Antibody Fv design against a HicA family toxin

The target was the HicA family toxin component of a toxin-antitoxin system: MTGTTPEHLSEHHRTTLEQIERHPTSHNLEWHAVLALLEEAADVREEHDGKYIVKLGEERLVLTRPRHKDVDEQMIVDLRHLFTSAGYLPTGE

The starting Fv, with its heavy (H:) and light (L:) chains each numbered sequentially, was: VH: QVQLVQSGAEVKKPGASVKVSCKAFGYTFTSSYMHWVRQAPGQGLEWVGWINANSANTRYAQKFQGRVTMTRDTSISTAYMELSRLRSDDTAVYYCARRGAFKHLQQDGYWGQGTMVTVSS VL: DIQMTQSPSSVSASVGDRVTIACQASQSIYDDLNWYQQRPGKAPQLLIYKASNLRSGVPSRFSGSGSGTDFTLTINSLQPEDFATYYCQQDESQSRTFGGGTKLEIK

This is the structural model for those sequences.
């Protein structure tokens, strides 16, 4: 075990975080679920027209609201990196 | 309760290196960042850098890039800052300071007691 | 790096006075500004985070305001224990920067 899911997250948000960690990368993770997780775990600011600035600890990520309800694979990879770097997800194994 | 305990004072000659330790108690070490901040006698606070205790990723202030190395040992919950090619103007108290990665920890302000590093010929 | 300019560098005031300390960022840091108090010989202590939120246990005579580039720390009804140096610090970027400090002397 190389990381932990923070116990303060709601069950719904833990499920979303597990989808972000899951391999192979999920294809049906909804933007609304991602945004809700980010707002609980991090500082989230919408600058303009679906551009979101996410600050999780010292980690920074810029996201664009997807055209469809589901997030694309690249966003999931970016989110996995964000949460792994911040210690929400295990670093490997 | 969170506590950060730093190694003792050091006296060094110019050109040497110093490695300061910061041992953490009372929280999950790998879910946080350790910052290092220094203060020369009679002067203000100067940010040196941070290390992510989980990933070991670092960020250093521009003026220290190339002279500072931050590391950690997760098995003993300890962060380290090493400063090389010391000069007299590196004389300062060096503090470690914790910041949690999680939103609910934004008001955390836990600091070590400081480590005096004196560089003199 | 985001430069933080703090003014004044020192101020003398009497117990009971209202004191205002300014901090200016070289670019917008939104509300990502912290204020620290440092008493002589001690490590700094967090007073205010996110521009205006008092840390638990900080007296209500302290307040912070501002957003963007201009921020203010105000101490109402100054007390003898408020003799200290005050620092602003931005945490909008991954690189932290502190203001130069304001030394508050009680007279």
């Amino acid at each position: 075990m190389t990381g932990t899911t923070p116990e303060h997250l709601s069950e719904h948000h833990r499920t979303t975080l597990e989808q972000i960690e899951r391999h192979p990368t999920s294809h049906n993770l909804e933007w609304h679920a991602v945004l809700a997780l980010l707002e609980e775990a991090a500082d989230v600011r919408e600058e303009h027209d679906g551009k979101y600035i996410v600050k999780l600890g010292e980690e920074r990520l810029v996201l664009t609201r997807p055209r469809h309800k589901d997030v694309d694979e690249q966003m999931i990879v970016d989110l996995r990196h964000l949460f792994t770097s911040a210690g929400y997800l295990p670093t490997g194994e | 309760q969170v506590q950060l305990v730093q190694s003792g004072a050091e006296v060094k000659k110019p050109g040497a290196s110093v490695k300061v330790s910061c041992k953490a108690f009372g929280y999950t070490f790998t879910s946080s960042y350790m910052h290092w901040v220094r203060q020369a006698p009679g002067q203000g606070l100067e940010w040196v850098g941070w290390i992510n205790a989980n990933s070991a990723n670092t960020r250093y202030a521009q003026k220290f890039q190339g002279r500072v190395t931050m590391t950690r040992d997760t098995s003993i919950s300890t962060a380290y800052m090493e400063l090389s090619r010391l000069r007299s103007d590196d004389t300062a108290v060096y503090y470690c300071a914790r910041r949690g990665a999680f939103k609910h920890l934004q008001q955390d302000g836990y600091w070590g007691q400081g480590t005096m590093v004196t560089v003199s010929s | 790096d985001i430069q933080m300019t703090q003014s004044p560098s020192s101020v003398s005031a009497s117990v009971g006075d209202r004191v205002t300390i300014a901090c200016q960022a070289s670019q917008s840091i939104y509300d990502d500004l912290n204020w620290y108090q440092q008493r002589p010989g001690k490590a700094p202590q967090l007073l205010i985070y996110k521009a205006s939120n008092l840390r638990s246990g900080v007296p209500s005579r302290f307040s912070g305001s501002g957003s963007g580039t201009d921020f203010t720390l105000t101490i109402n009804s100054l007390q003898p224990e408020d003799f200290a140096t005050y620092y602003c610090q931005q945490d909008e970027s991954q690189s932290r920067t502190f203001g130069g400090g304001t030394k508050l002397e009680i007279k």

All structures and outcomes here came from computed predictions, not measurements.

The first mutant changed H:serine 31 to isoleucine and L:serine 93 to arginine, and predicted interaction with the target was essentially unaffected. In CDR-H1, H:Ser31 had only grazed target Ala86, and isoleucine did little more. In CDR-L3, L:Arg93 lost a backbone hydrogen bond to target Arg60 at no evident cost. The starting design remained the current lead.

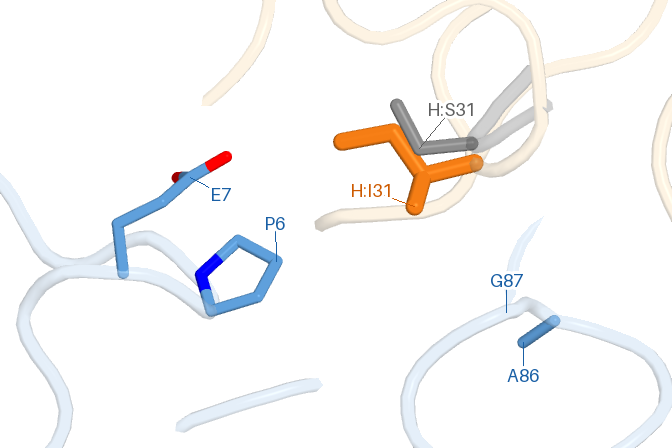
H:serine 31 to isoleucine, with the old side chain gray, the new one orange, and target Pro6, Glu7, Ala86 and Gly87 blue. In every panel, a dashed line is a polar contact in that particular model; only those that persist from model to model count as bonds in the text.

With H:serine 31 to methionine and L:glutamate 92 to tryptophan, modelled engagement waned sharply. The mutant could not be placed reliably on the target. L:Glu92 had formed a salt bridge with target Arg45, which a bulky, neutral indole could not reproduce, although the methionine may also have contributed.

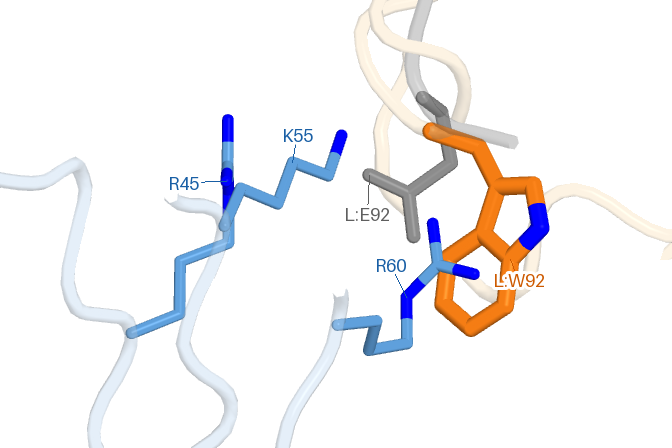
L:glutamate 92 to tryptophan, with target Arg45, Lys55 and Arg60.

Adding H:phenylalanine 102 to tyrosine and L:serine 93 to lysine was predicted to make binding much weaker. In the current lead, H:Phe102 of CDR-H3 rested against target Pro6, His8 and Tyr88, and L:Ser93 bonded to target Arg60. No trustworthy structure emerged for the mutant, so contacts could not explain the loss.

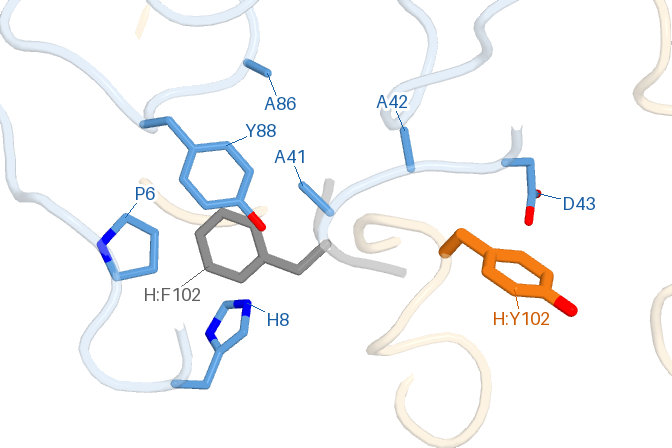
H:phenylalanine 102 to tyrosine, overlaid on the earlier pose, with target Pro6, His8 and Tyr88.

Under H:phenylalanine 102 to leucine and L:serine 93 to valine, the computed interaction stayed about the same. Leucine kept contact with target Tyr88 and traded Pro6 and His8 for Glu7 and Ala41, while valine only brushed target Arg60. Aliphatic packing apparently sufficed in this setting. Neither replacement was kept.

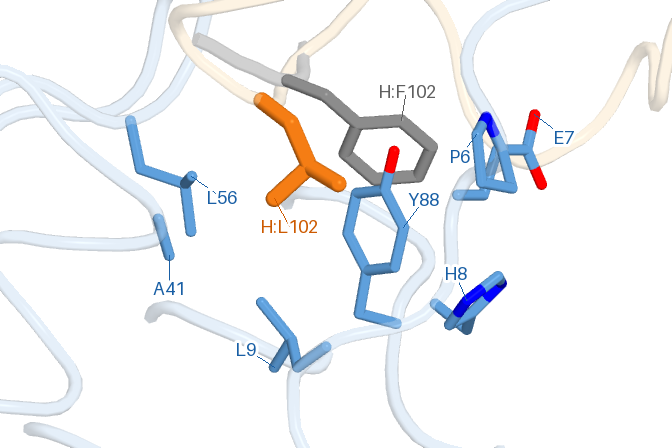
H:phenylalanine 102 to leucine, with target Pro6, Glu7, Ala41 and Tyr88.

The next mutant combined H:asparagine 54 to arginine, H:phenylalanine 102 to tyrosine and L:serine 93 to phenylalanine. Predicted engagement intensified greatly, and it became the current lead. L:Phe93 lay against target Arg60 in place of the old backbone bond, plausibly because aromatic rings pair well with arginine. H:Tyr102 kept the phenylalanine's partners. In CDR-H2, H:Arg54 stayed on target Gly87 but lost a bond to the Thr84 backbone. Nearby, H:Asn52 moved its hydrogen bond from the backbone of target Ser85 to that of Ala86, and H:Ser55 took over Ser85. No single replacement could be credited.

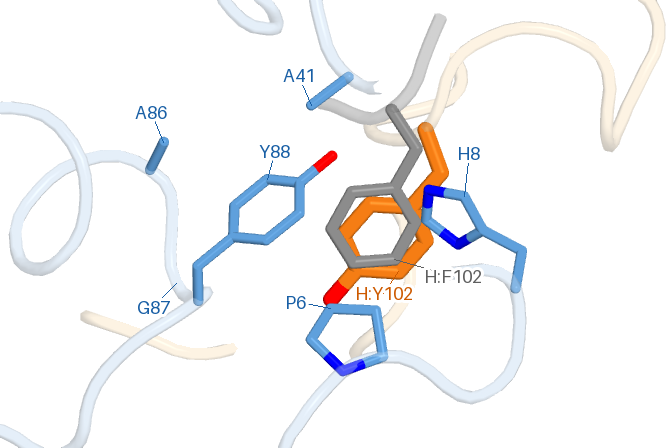
H:phenylalanine 102 to tyrosine, with target Pro6, His8, Gly87 and Tyr88.

Introducing H:histidine 35 to lysine and H:serine 55 to histidine made expected binding far weaker. H:His35 had hydrogen-bonded to target Glu58, whereas lysine found no stable partner despite its complementary charge. H:His55 reached target Thr84, Ser85 and Thr91, but the binder shifted and H:Tyr33 lost its bond to the target Glu58 backbone. A looser hold on that glutamate was one likely cause.

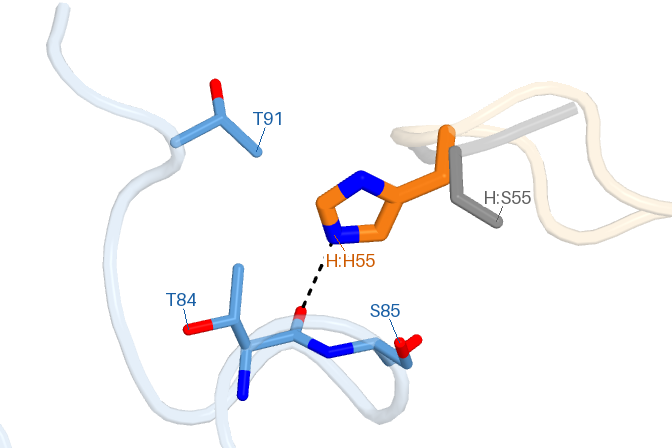
H:serine 55 to histidine, with the old binder overlaid on the new pose beside target Thr84, Ser85 and Thr91.

Under H:tyrosine 102 to alanine and L:tyrosine 30 to leucine, the predicted interaction was strongly disfavoured. The complex had no dependable arrangement. Alanine removed the ring that had covered target Pro6, His8 and Tyr88, and leucine in CDR-L1 could not repeat the hydrogen bond from L:Tyr30 to target Glu47. Either loss might have mattered.

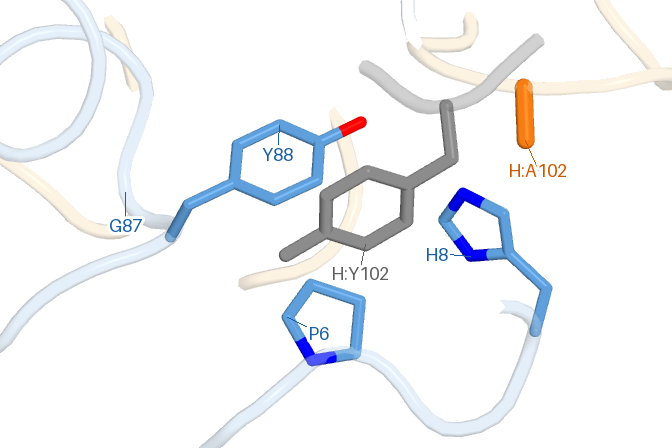
H:tyrosine 102 to alanine, overlaid on the earlier pose, with target Pro6, His8 and Tyr88.

With H:arginine 99 to threonine, H:tyrosine 102 to methionine and L:arginine 96 to isoleucine, computed engagement fell steeply. Both arginines had formed salt bridges with target Glu58. The mutant's placement was uncertain, but stripping these positive partners from the carboxylate probably hurt, perhaps along with the loss of the tyrosine ring.

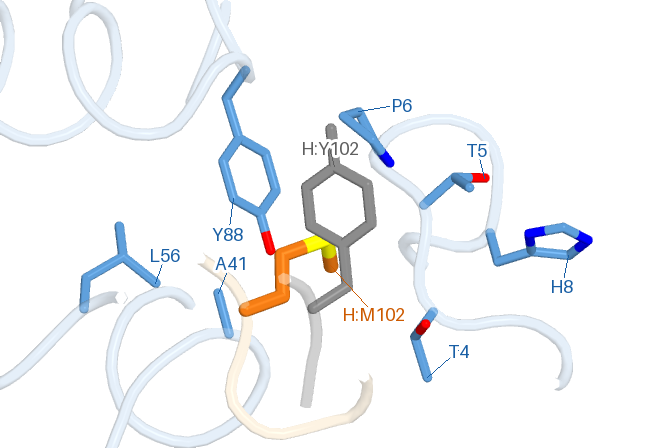
H:tyrosine 102 to methionine, with target Pro6, His8 and Tyr88.

Adding L:tyrosine 30 to glutamate and L:glutamate 92 to histidine was predicted to weaken binding. L:Glu30 and L:Asp31 gained salt bridges to target Arg45, but the tyrosine's contact with target Glu47 disappeared. L:His92 kept a backbone bond to target Arg60 while giving up salt bridges to Arg45, Lys55 and Arg60. The new charge pairs apparently did not repay these losses.

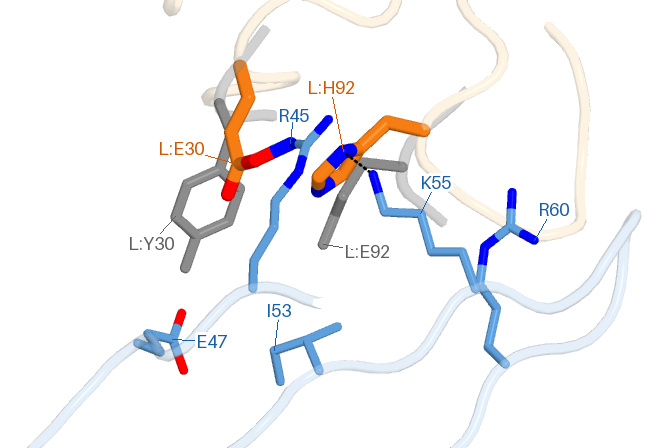
L:tyrosine 30 to glutamate and L:glutamate 92 to histidine, with target Arg45, Glu47, Lys55 and Arg60.

Under H:asparagine 57 to serine and H:tyrosine 102 to phenylalanine, the modelled interaction was heavily disfavoured. The shorter serine in CDR-H2 lost a hydrogen bond to target Glu59 and packing against Ser85. Phenylalanine kept target Pro6 and Tyr88 but not His8. The bonds from H:Asn52 to target Ala86 and H:Ser55 to target Ser85 also gave way to others, a rearrangement that may have contributed.

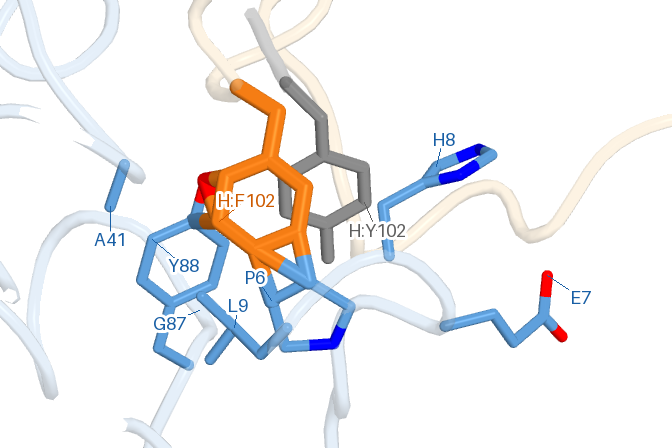
H:tyrosine 102 to phenylalanine, with target Pro6, His8 and Tyr88.

With H:tryptophan 50 to threonine, H:arginine 54 to lysine and H:leucine 105 to phenylalanine, predicted engagement waned severely. No convincing complex was obtained. H:Trp50 had pressed against target Glu58 and Glu59, H:Arg54 had touched target Gly87, and H:Leu105 had made no lasting contact. Losing the broad indole surface was a plausible but untested cause.

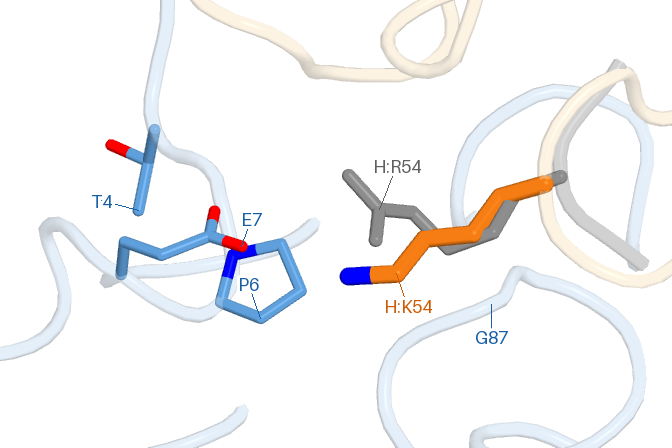
H:arginine 54 to lysine, with target Glu7 and Gly87.

Introducing H:asparagine 52 to aspartate, H:arginine 54 to glycine and L:glutamate 92 to aspartate made computed binding much weaker. The binding geometry was unresolved, leaving only inferences. H:Asp52 lacked an amide to donate to the target Ala86 backbone, glycine had no side chain to lay on target Gly87, and L:Asp92 may have fallen short of its basic partners.

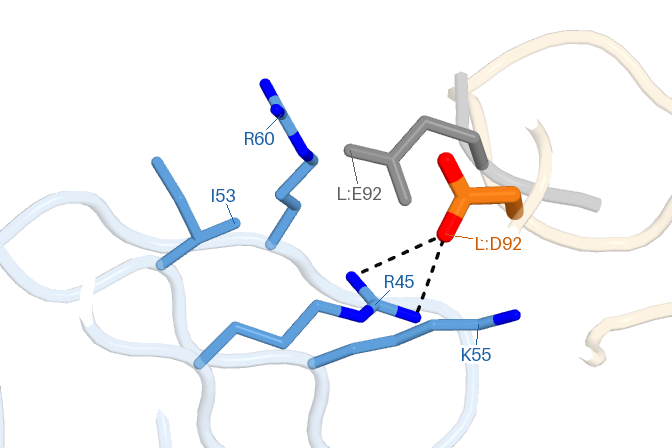
L:glutamate 92 to aspartate, with target Arg45, Lys55 and Arg60.

Under H:arginine 54 to serine, H:asparagine 57 to glutamine and H:tyrosine 102 to leucine, the expected interaction was far less favourable. H:Ser54 and H:Gln57 merely skimmed target Gly87 and Glu59, respectively, while leucine met target His8, Ala41 and Tyr88 but left Pro6. Again H:Asn52 let go of target Ala86 and H:Ser55 lost its bond to target Ser85, suggesting that this arrangement mattered.

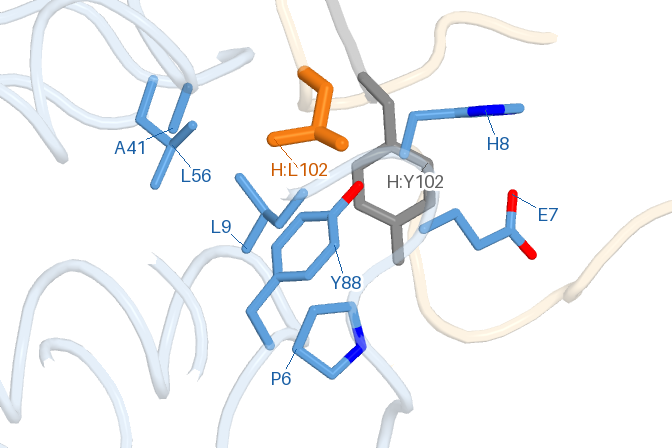
H:tyrosine 102 to leucine, with target His8, Ala41 and Tyr88.

With H:asparagine 57 to serine and L:aspartate 91 to asparagine, predicted engagement intensified, and this mutant became the current lead. L:Asp91 had sat close to target Glu58, so the neutral amide probably relieved repulsion, though it made no stable contact itself. H:Ser57 stayed against target Ser85 without the bond to Glu59. Elsewhere, H:Arg54 gained a salt bridge to target Glu7, and H:Tyr102 and H:His104 reached target Thr5 and Met1. The same serine had fared badly alongside H:Phe102, hinting that its companion replacement made the difference.

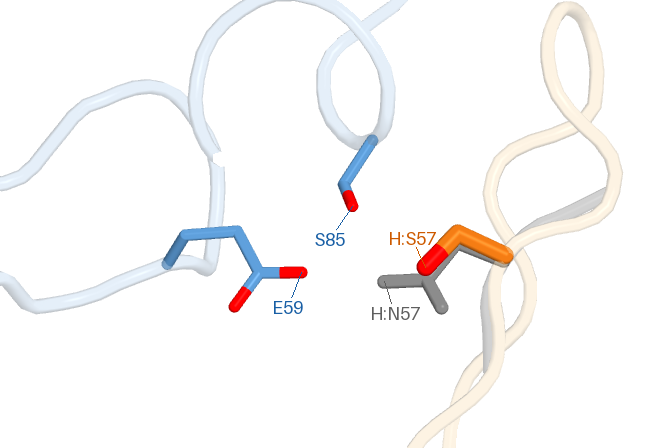
H:asparagine 57 to serine, with target Glu59 and Ser85.

Adding H:asparagine 52 to threonine, H:lysine 103 to asparagine and L:tyrosine 30 to tryptophan was expected to make binding far weaker. H:Lys103 had spanned target Thr4, Ala41 and Ala42 and bonded to the backbones of Glu39 and Ala42, whereas the shorter asparagine only rested on Ala42. H:Thr52 and L:Trp30 packed against the target but lost the hydrogen bonds to its Ala86 and Glu47. Packing seemed a poor substitute for these polar contacts.

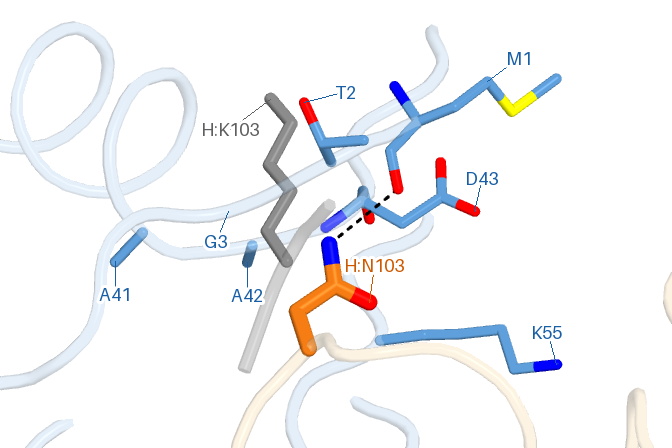
H:lysine 103 to asparagine, with target Ala41, Ala42 and Asp43.

Under H:tryptophan 50 to lysine, H:arginine 99 to lysine and H:tyrosine 102 to asparagine, the computed interaction was strongly disfavoured. The mutant had no reliable orientation. It lacked the rings that had contacted target Glu58 and Glu59 and target Thr5, Pro6 and Tyr88. H:Lys99 kept its charge but perhaps not arginine's fit to target Glu58.

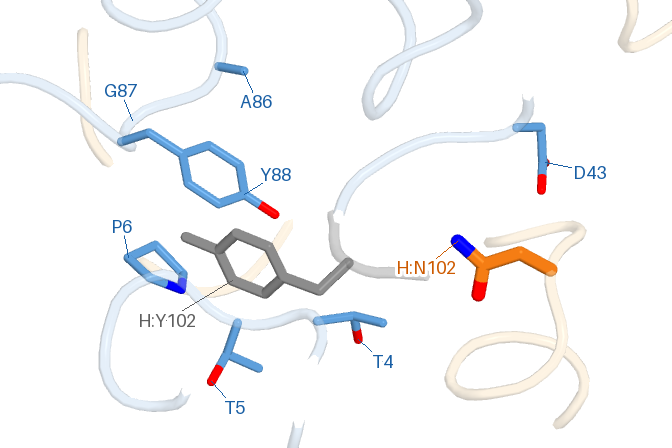
H:tyrosine 102 to asparagine, overlaid on the earlier pose, with target Thr5, Pro6 and Tyr88.

The best design overall carried H:Arg54, H:Ser57, H:Tyr102, L:Asn91 and L:Phe93. It had a confidently modelled interface and was predicted to bind far better than the start.

Its sequence was: VH: QVQLVQSGAEVKKPGASVKVSCKAFGYTFTSSYMHWVRQAPGQGLEWVGWINARSASTRYAQKFQGRVTMTRDTSISTAYMELSRLRSDDTAVYYCARRGAYKHLQQDGYWGQGTMVTVSS VL: DIQMTQSPSSVSASVGDRVTIACQASQSIYDDLNWYQQRPGKAPQLLIYKASNLRSGVPSRFSGSGSGTDFTLTINSLQPEDFATYYCQQNEFQSRTFGGGTKLEIK

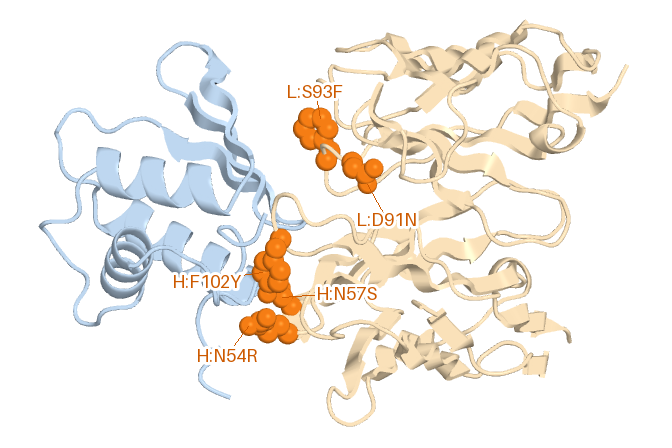
The final complex, with the target pale blue, the binder pale orange and the side chains that differ from the start as orange spheres.

The predictions favoured surrounding target Glu58 with positive charge from H:Arg99 and L:Arg96, a hydrogen bond from H:His35 and the rings of H:Tyr33 and H:Trp50, with neutral L:Asn91 nearby. The target's basic Arg45, Lys55 and Arg60 suited the long acidic side chain of L:Glu92, flanked by aromatic L:Tyr30 and L:Phe93. Its Pro6 and Tyr88 suited a large side chain, with H:Tyr102 present in both improved designs. Its backbone was held by small polar H:Asn52 and H:Ser55 and the long H:Lys103, while H:Arg54 paired with target Glu7.

Because replacements always came in groups, these preferences remained inferences. The predictions argued against removing the partners of target Glu58, leaving an acid beside it, neutralising or shortening L:Glu92, swapping interface rings for small or polar side chains, and disturbing the hydrogen bonds to the target's backbone.